The surface this nanobody covered was mostly β-strand, with an exposed phenylalanine, several acidic side chains and loops around its edges. It belonged to a HicB family antitoxin from a type II toxin-antitoxin system of an uncultured Slackia species, and the sequence used may be just one domain. Nothing was measured at the bench: every structure and outcome here was a computed prediction.

Target sequence: MGKYIYDAVLTPEEEGGYSVDVPALPGCFTCGDDYRDAVFMAADAMKTWIAAALADGRALPPYERAEAPEGCERVSVFVEALED

Starting nanobody: DVQLVESGGGSVQAGGSLRLSCAASGRTFRIPHAAWFRQAPGKEREFVVAIQVEYGRISYADSVKGRFTISVDNAKDTVYLQMNSLKPEDTAVYYCAAIIRTGGTGRAKRYWGLGTQVTVSS

The predicted pose of the binder on its target:
């Protein structure tokens, strides 16, 4: 199990909940029904992204602090993913 | 339930242009995120471009920056990809992905399209 951390940007949606993207991981995005769900879904999306990258033999991006626009939340999300 | 259907694929000579559309069927309220991915034969699916609609934040893969443009028309529930200056290396099946909130219980979900073939000949 490898240990990874990346920043997610949570964007509040007009109807409630959040859309989620992980800027360091291109194409890693999801959504959640509330803040807690969005953080959980971010971790799940990150695990999937990381597993696919490792299966393809690609190096993972380094951690970089994400910039969140005004009105958005930035949260650092820790995940464990299989490296084998 | 919601389905994403891509159209606009086809064959074009290098240097040409194509415009892909990705229409959401069923009842949708909005599309807060959309992206295009592509998969060439024998390769893994790769990221092309994504947009966060509320803030207009767009992320392009380096290989397409300056040539491809993504947009979302929430009035038509449609995602577009304008592809200019096409190269043989752009040959792939293109897939649309989007976060869509439906009118029912309001849970937003990520959906994938079925894909449309783009072939660029030299």
């Amino acid at each position: 199990m490898g240990k990874y951390i990346y920043d997610a940007v949570l964007t509040p949606e007009e109807e409630g909940g959040y859309s989620v993207d992980v800027p360091a991981l291109p194409g890693c995005f999801t959504c959640g029904d509330d803040y807690r769900d969005a953080v959980f879904m971010a971790a799940d999306a990150m695990k999937t992204w990381i597993a696919a990258a490792l299966a393809d033999g690609r190096a993972l991006p380094p951690y970089e602090r994400a910039e969140a626009p005004e009105g958005c939340e930035r949260v650092s999300v820790f995940v464990e993913a299989l490296e084998d | 339930d919601v389905q994403l259907v891509e159209s606009g694929g086809g064959s074009v000579q290098a240097g040409g242009s194509l415009r892909l559309s990705c229409a959401a069927s069923g009842r949708t309220f909005r599309i807060p995120h959309a992206a295009w991915f592509r998969q060439a034969p024998g390769k893994e699916r790769e990221f092309v471009v994504a947009i966060q609609v509320e803030y207009g934040r767009i992320s392009y893969a380096d290989s397409v920056k300056g040539r491809f443009t993504i947009s979302v028309d929430n009035a038509k529930d449609t995602v577009y990809l304008q592809m200019n200056s096409l190269k043989p290396e752009d040959t792939a099946v293109y897939y649309c992905a989007a976060i869509i909130r439906t009118g029912g219980t309001g849970r937003a979900k990520r959906y994938w399209g079925l894909g449309t073939q783009v072939t660029v000949s030299s």

Residues are numbered sequentially along each chain, not by an antibody scheme. Both chains had a Phe29, so I'll say which is meant. In the starting model, the binder's His33, Ala35 and Ile99 gathered around target Phe29, CDR2 lay over target Thr11, and binder Arg57 formed a salt bridge with target Asp21. Each variant was compared with the parent sequence, meaning the best design up to that point.

The first swap was Q52H in CDR2, where the glutamine rested against target Thr11. It was predicted to hurt binding. The model could not place this variant reliably, so there were no new contacts to inspect. Possibly a rigid imidazole ring fitted less well than a flexible amide.

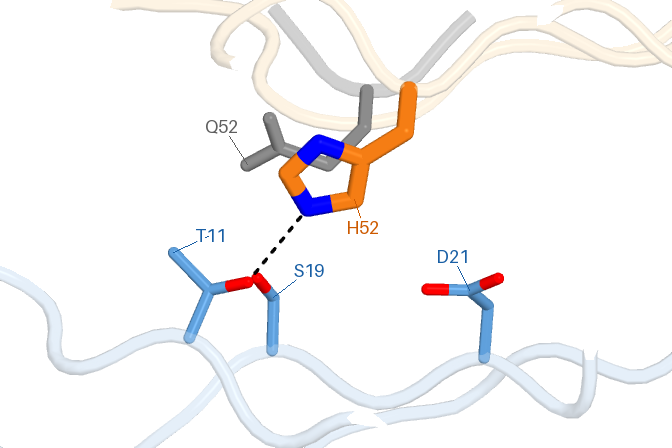
Q52H, with the old side chain in gray, the new one in orange, and target Thr11, Ser19 and Asp21 in blue. In every panel, a dashed line is a polar contact in that particular model; some don't hold up in repeat predictions, and the text doesn't count them.

F29I changed the binder's own Phe29, a CDR1 residue with no consistent target contact. The variant was expected to bind as before. Isoleucine found no lasting partner either, which probably explained the indifference.

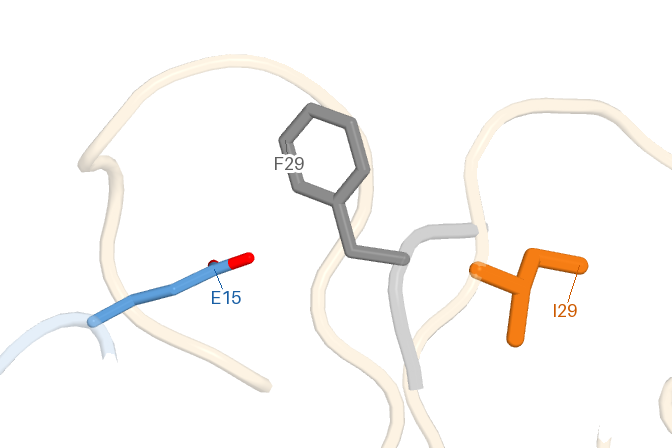
The binder's F29I swap, shown with target Glu15.

Y55F removed the hydroxyl from a CDR2 tyrosine that lay against target Thr11 and Cys72. According to the model, binding was essentially unaffected. Phenylalanine kept both neighbours and also touched target Gly71, suggesting that the hydroxyl contributed little in this parent.

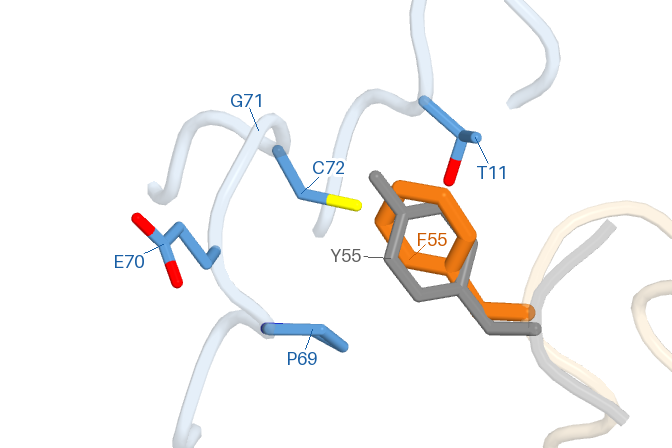
Y55F beside target Thr11 and the loop from Pro69 to Cys72.

Y55N took the whole ring away from target Thr11 and Cys72, leaving a short amide. This neither helped nor hurt predicted binding. Asparagine gave up those contacts and leaned on target Pro69 instead, so an aromatic ring did not seem essential here.

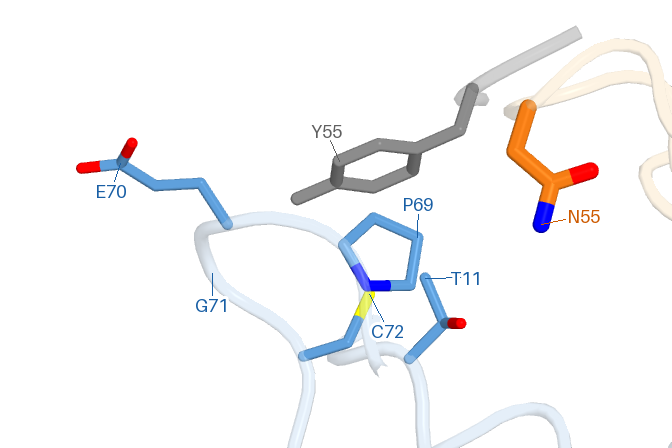
Y55N with target Thr11, Pro69 and Cys72.

H33Y and R101Q came together. His33 in CDR1 touched target Ser19, Asp21 and Phe29, while Arg101 in CDR3 had no steady partner. The modelled nanobody bound about as readily as before, although it shifted on the surface. Tyr33 touched target Asp21 and Phe29, Gln101 reached target Glu15, and binder Ile99 picked up target Ser19. An unfavorable approach between binder Glu44 and target Asp56 disappeared, but so did binder Arg107's salt bridge to target Asp37 and binder Tyr55's contact with target Thr11. Gains and losses may have cancelled.

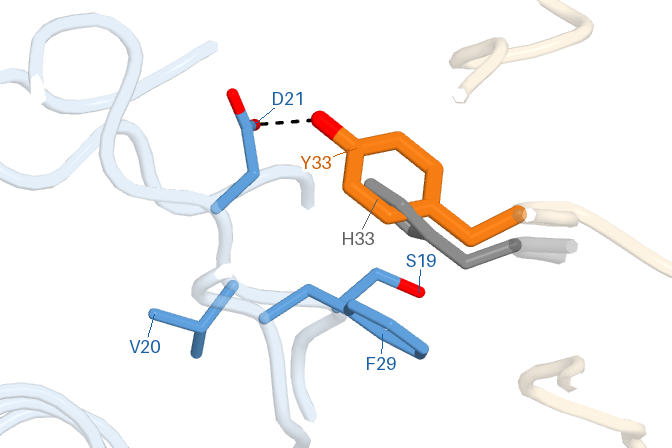
H33Y with target Ser19, Val20, Asp21 and Phe29.

Another variant combined Y55W, at the tyrosine touching target Thr11 and Cys72, with R107V, at the CDR3 arginine paired with target Asp37. The model indicated decreased binding and gave no dependable arrangement of the complex. The bulky indole or the missing positive charge could have been responsible, but neither swap was tried alone.

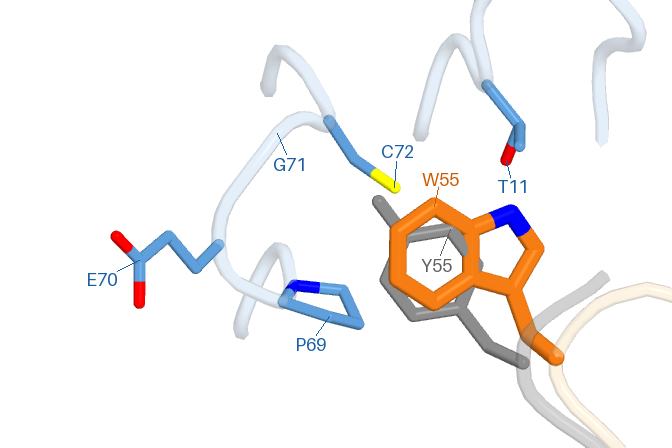
Y55W near target Thr11 and residues Pro69 to Cys72.

Y55F with R107K changed the same residues, the ring against target Thr11 and Cys72 and the charge facing target Asp37. When evaluated, the pair made no real difference to predicted binding. Phe55 sat against target Thr11, Pro69 and Cys72, and Lys107 formed a salt bridge with target Asp33. One acidic partner apparently served about as well as another. The starting design remained the parent sequence.

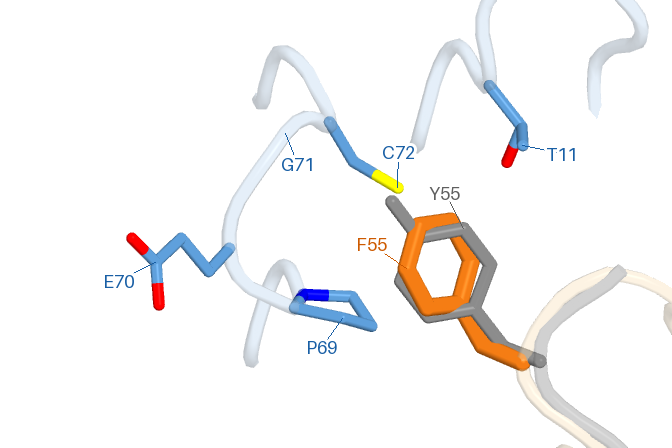
Y55F with target Thr11, Pro69, Glu70, Gly71 and Cys72.

P32L and H33I replaced adjacent CDR1 residues. The proline had touched target Glu13 and Ser19, and the histidine target Ser19, Asp21 and Phe29. With both swaps, the nanobody was predicted to bind far more readily, and this became the parent sequence.

Leu32 lay against target Glu13, and Ile33 against target Ser19 and Phe29. Some contacts actually vanished, including binder Glu44 with target Asp56, binder Ile99 with target Thr30, and a hydrogen bond from binder Arg110 to the backbone of target Gly27. The gain may therefore have come from quality of fit. Isoleucine favors strand geometry and can cover a phenyl ring without burying polar atoms, while removing proline frees the backbone. Neither swap could be credited alone.

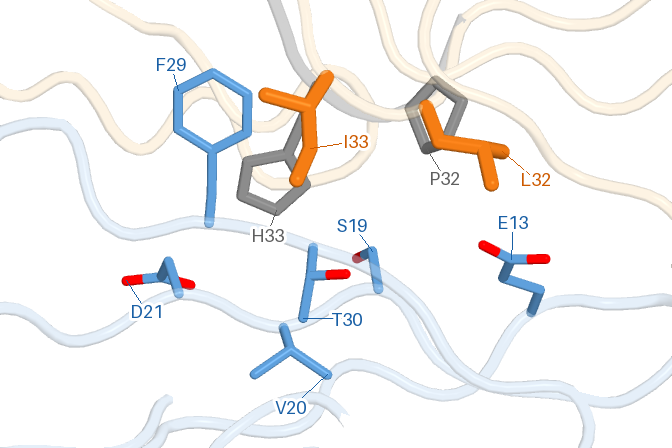
P32L and H33I with target Glu13, Ser19, Asp21 and Phe29.

I33D and Y55E put carboxylates in place of the isoleucine on target Ser19 and Phe29 and the tyrosine on target Thr11, Pro69 and Cys72. Computed binding fell sharply, and no trustworthy pose emerged. Charge against a phenyl ring is costly, and target Asp21 and Glu70 may have repelled the new acids, though the two effects could not be separated.

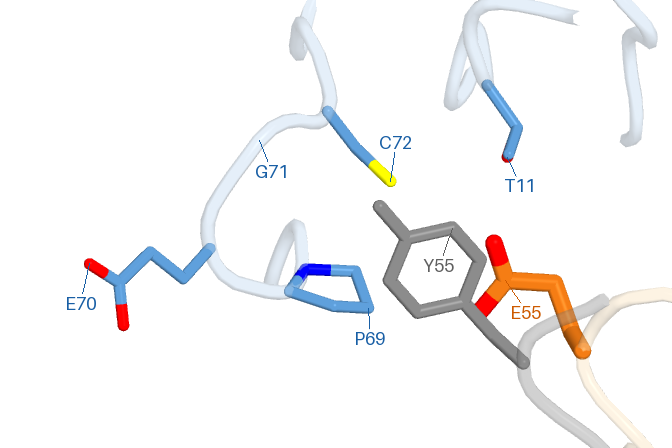
Y55E alongside target Thr11, Pro69, Glu70 and Cys72.

G104K added a long, positive side chain at a CDR3 glycine that had no regular contact with the target. It was predicted neither to help nor to hurt. The lysine only grazed target Glu15, presumably too loosely for the opposite charges to matter.

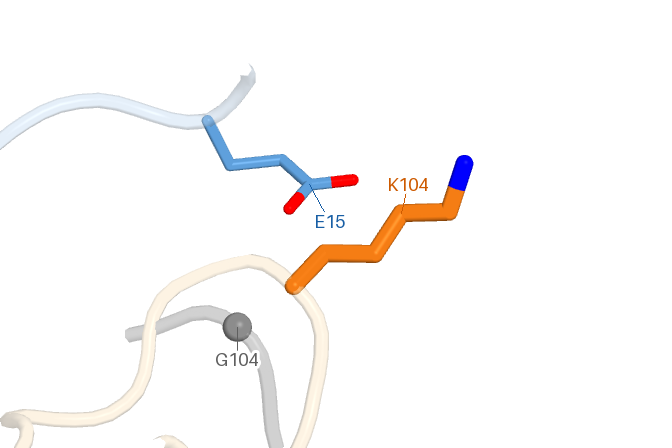
G104K shown with target Glu15.

A108M lengthened a CDR3 alanine that touched target Cys31. The modelled binder now engaged the target more readily, and the swap was carried forward. Methionine kept Cys31 and extended to target Gly17 and Tyr18, so its flexible, nonpolar chain probably filled space that alanine could not reach. Elsewhere, binder Phe29 settled against target Glu15, binder Arg30 formed a salt bridge with that glutamate, and binder Ile99 regained target Thr30. Binder Arg110 lost its packing against target Phe29.

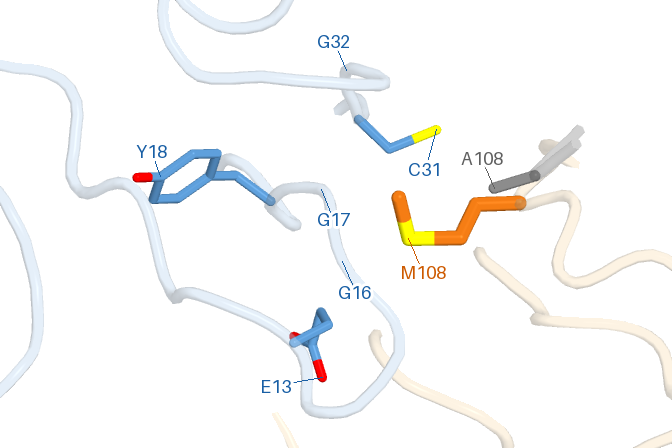
A108M with target Glu13, Gly17, Tyr18 and Cys31.

I99V trimmed one carbon from the CDR3 residue lying across target Phe29, Thr30 and Cys31. In the model, this left binding about where it was. Valine reached the same residues, and binder Arg110 returned to target Phe29. Either branched hydrophobic side chain seemed adequate, and the parent kept isoleucine.

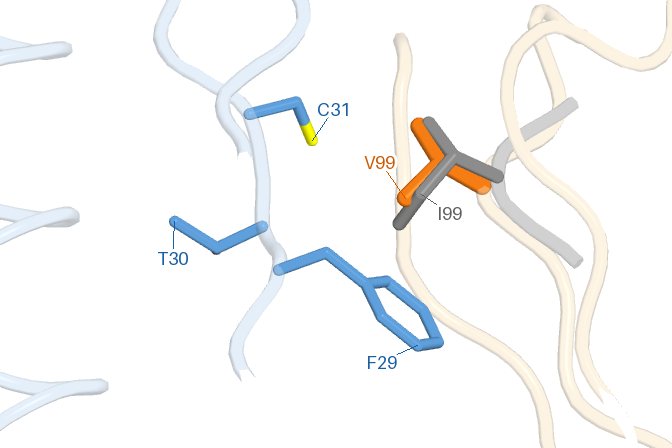
I99V against target Phe29, Thr30 and Cys31.

L32D exchanged the leucine resting on target Glu13 for an acid of similar shape. Predicted binding suffered badly. Aspartate still touched Glu13, bringing two negative charges close together, and a new contact between binder Met108 and that glutamate did not compensate. Repulsion was the likely cause, since leucine can lie along a glutamate's carbon chain with no such penalty.

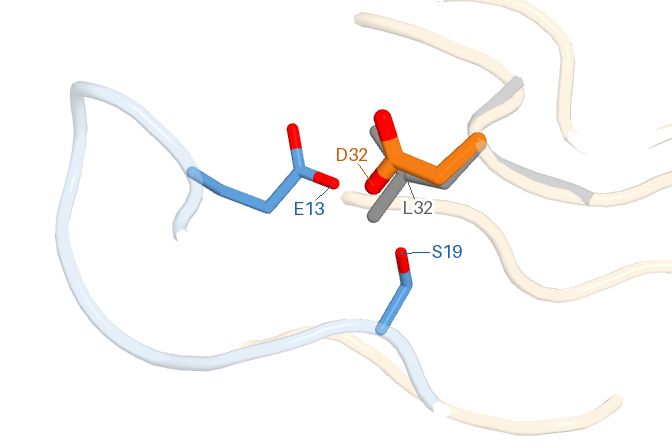
L32D with target Glu13 and Ser19.

A97S added a hydroxyl at the base of CDR3, where alanine only brushed target Phe29. This variant was expected to bind less readily. Serine made the same marginal contact, so its own interactions did not explain the result. Binder Ala50 and Arg110 gained contact with target Phe29, while binder Phe29 and Arg30 both let go of target Glu15, hinting at a rearrangement that cost CDR1 some of its hold.

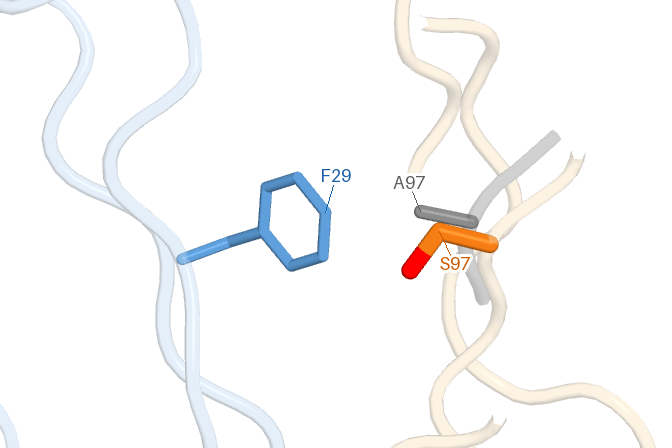
A97S shown with target Phe29.

L32F and R101Y introduced two aromatic rings. Leu32 touched target Glu13, and in this parent Arg101 lay against target Glu15, formed a salt bridge with it and hydrogen-bonded to the backbone of target Gly16. According to the model, the pair greatly decreased binding.

Phe32 touched target Glu13 and Glu15, while Tyr101 stayed against Glu15 without the salt bridge or hydrogen bond. New contacts from binder Gln52, Arg107 and Arg110 did not make up the difference. Losing the arginine's polar interactions was a plausible cause, and would fit R101Q having been tolerated when that arginine had no partner. The larger ring at position 32 could also have contributed.

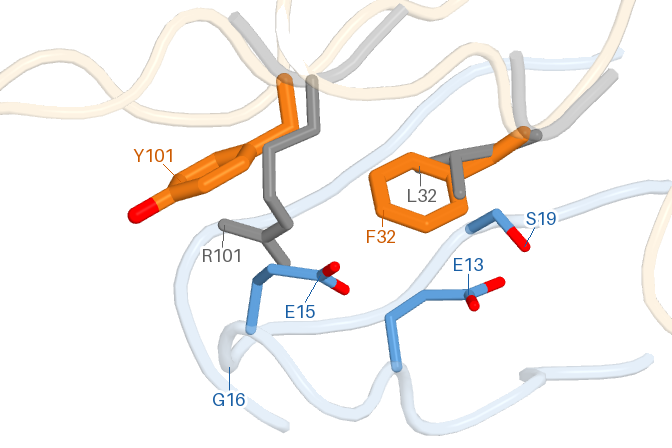
L32F and R101Y with target Glu13, Glu15, Gly16 and Ser19.

E54K reversed the charge of a CDR2 residue resting on target Thr11. It helped predicted binding and joined the parent sequence. Lysine kept Thr11 and donated a hydrogen bond to the backbone of target Pro12. Binder Gln52 also gained a hydrogen bond to target Glu13, and binder Arg110 again met target Phe29. A positive side chain probably suited the nearby run of target glutamates, Glu13 to Glu15, better than another acid did.

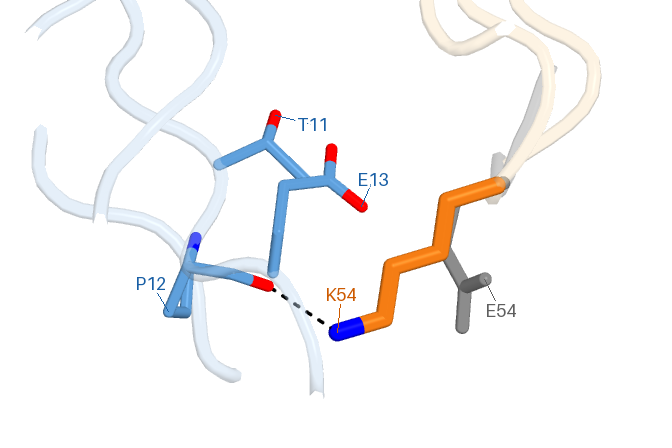
E54K beside target Thr11, Pro12 and Glu13.

R110S shortened a CDR3 arginine that lay against target Phe29 and hydrogen-bonded to its backbone. The nanobody was predicted to bind much as before, and the swap was not kept. Serine made no persistent contact, so the arginine's interactions, which had come and gone across variants, were probably dispensable.

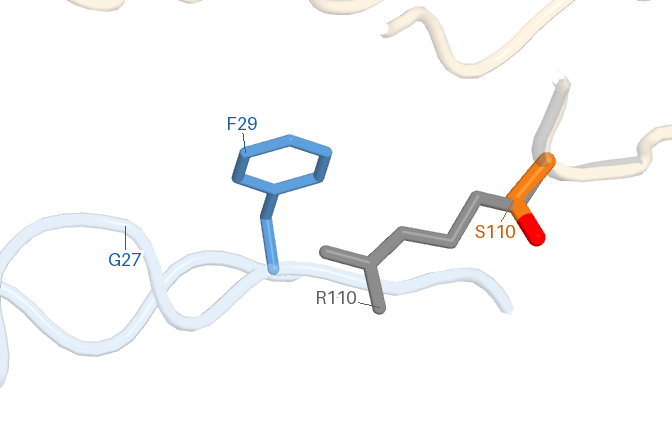
R110S with target Gly27 and Phe29.

The best design overall carried P32L, H33I, E54K and A108M. Its interface was modelled with confidence, and its predicted binding was far better than that of the starting nanobody.

Final sequence: DVQLVESGGGSVQAGGSLRLSCAASGRTFRILIAAWFRQAPGKEREFVVAIQVKYGRISYADSVKGRFTISVDNAKDTVYLQMNSLKPEDTAVYYCAAIIRTGGTGRMKRYWGLGTQVTVSS

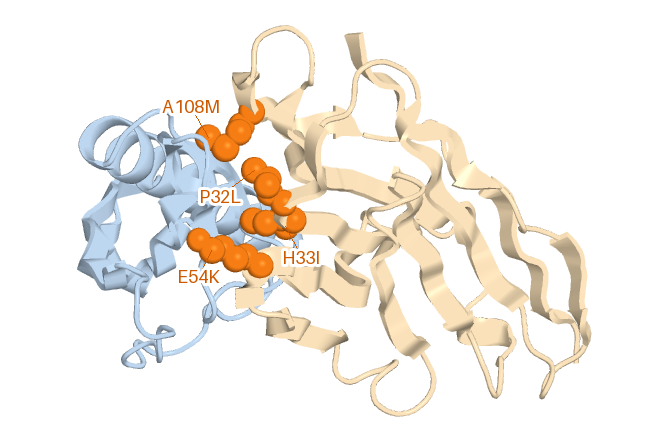
The whole final complex, with the target in pale blue, the binder in pale orange and the side chains that differ from the start as orange spheres.

Taken together, the predictions favored a nonpolar centre with positive and hydrogen-bonding groups around it. In the centre, binder Ile33, Ala35, Phe37 and Ile99 covered target Phe29, with framework Phe47 on target Pro26 and Gly27. The largest gain came from the aliphatic pair Leu32 and Ile33. A long hydrophobic side chain at binder position 108 added more, and position 99 accepted isoleucine or valine. Around that centre, binder Arg30 and Arg101 paired with the target's glutamate loop, Arg57 paired with target Asp21, and Gln52 and Lys54 supplied hydrogen bonds. Positive charge seemed to need suitable placement, since adding it at 104 or removing it at 110 changed little.

The predictions argued most clearly against an acid at binder position 32, and they preferred lysine to glutamate at 54. They also disfavored histidine at 52, serine at 97, and the pairs I33D with Y55E, L32F with R101Y, and Y55W with R107V. For further variation, the more forgiving choices looked to be positions 104 and 110, or phenylalanine or asparagine at 55.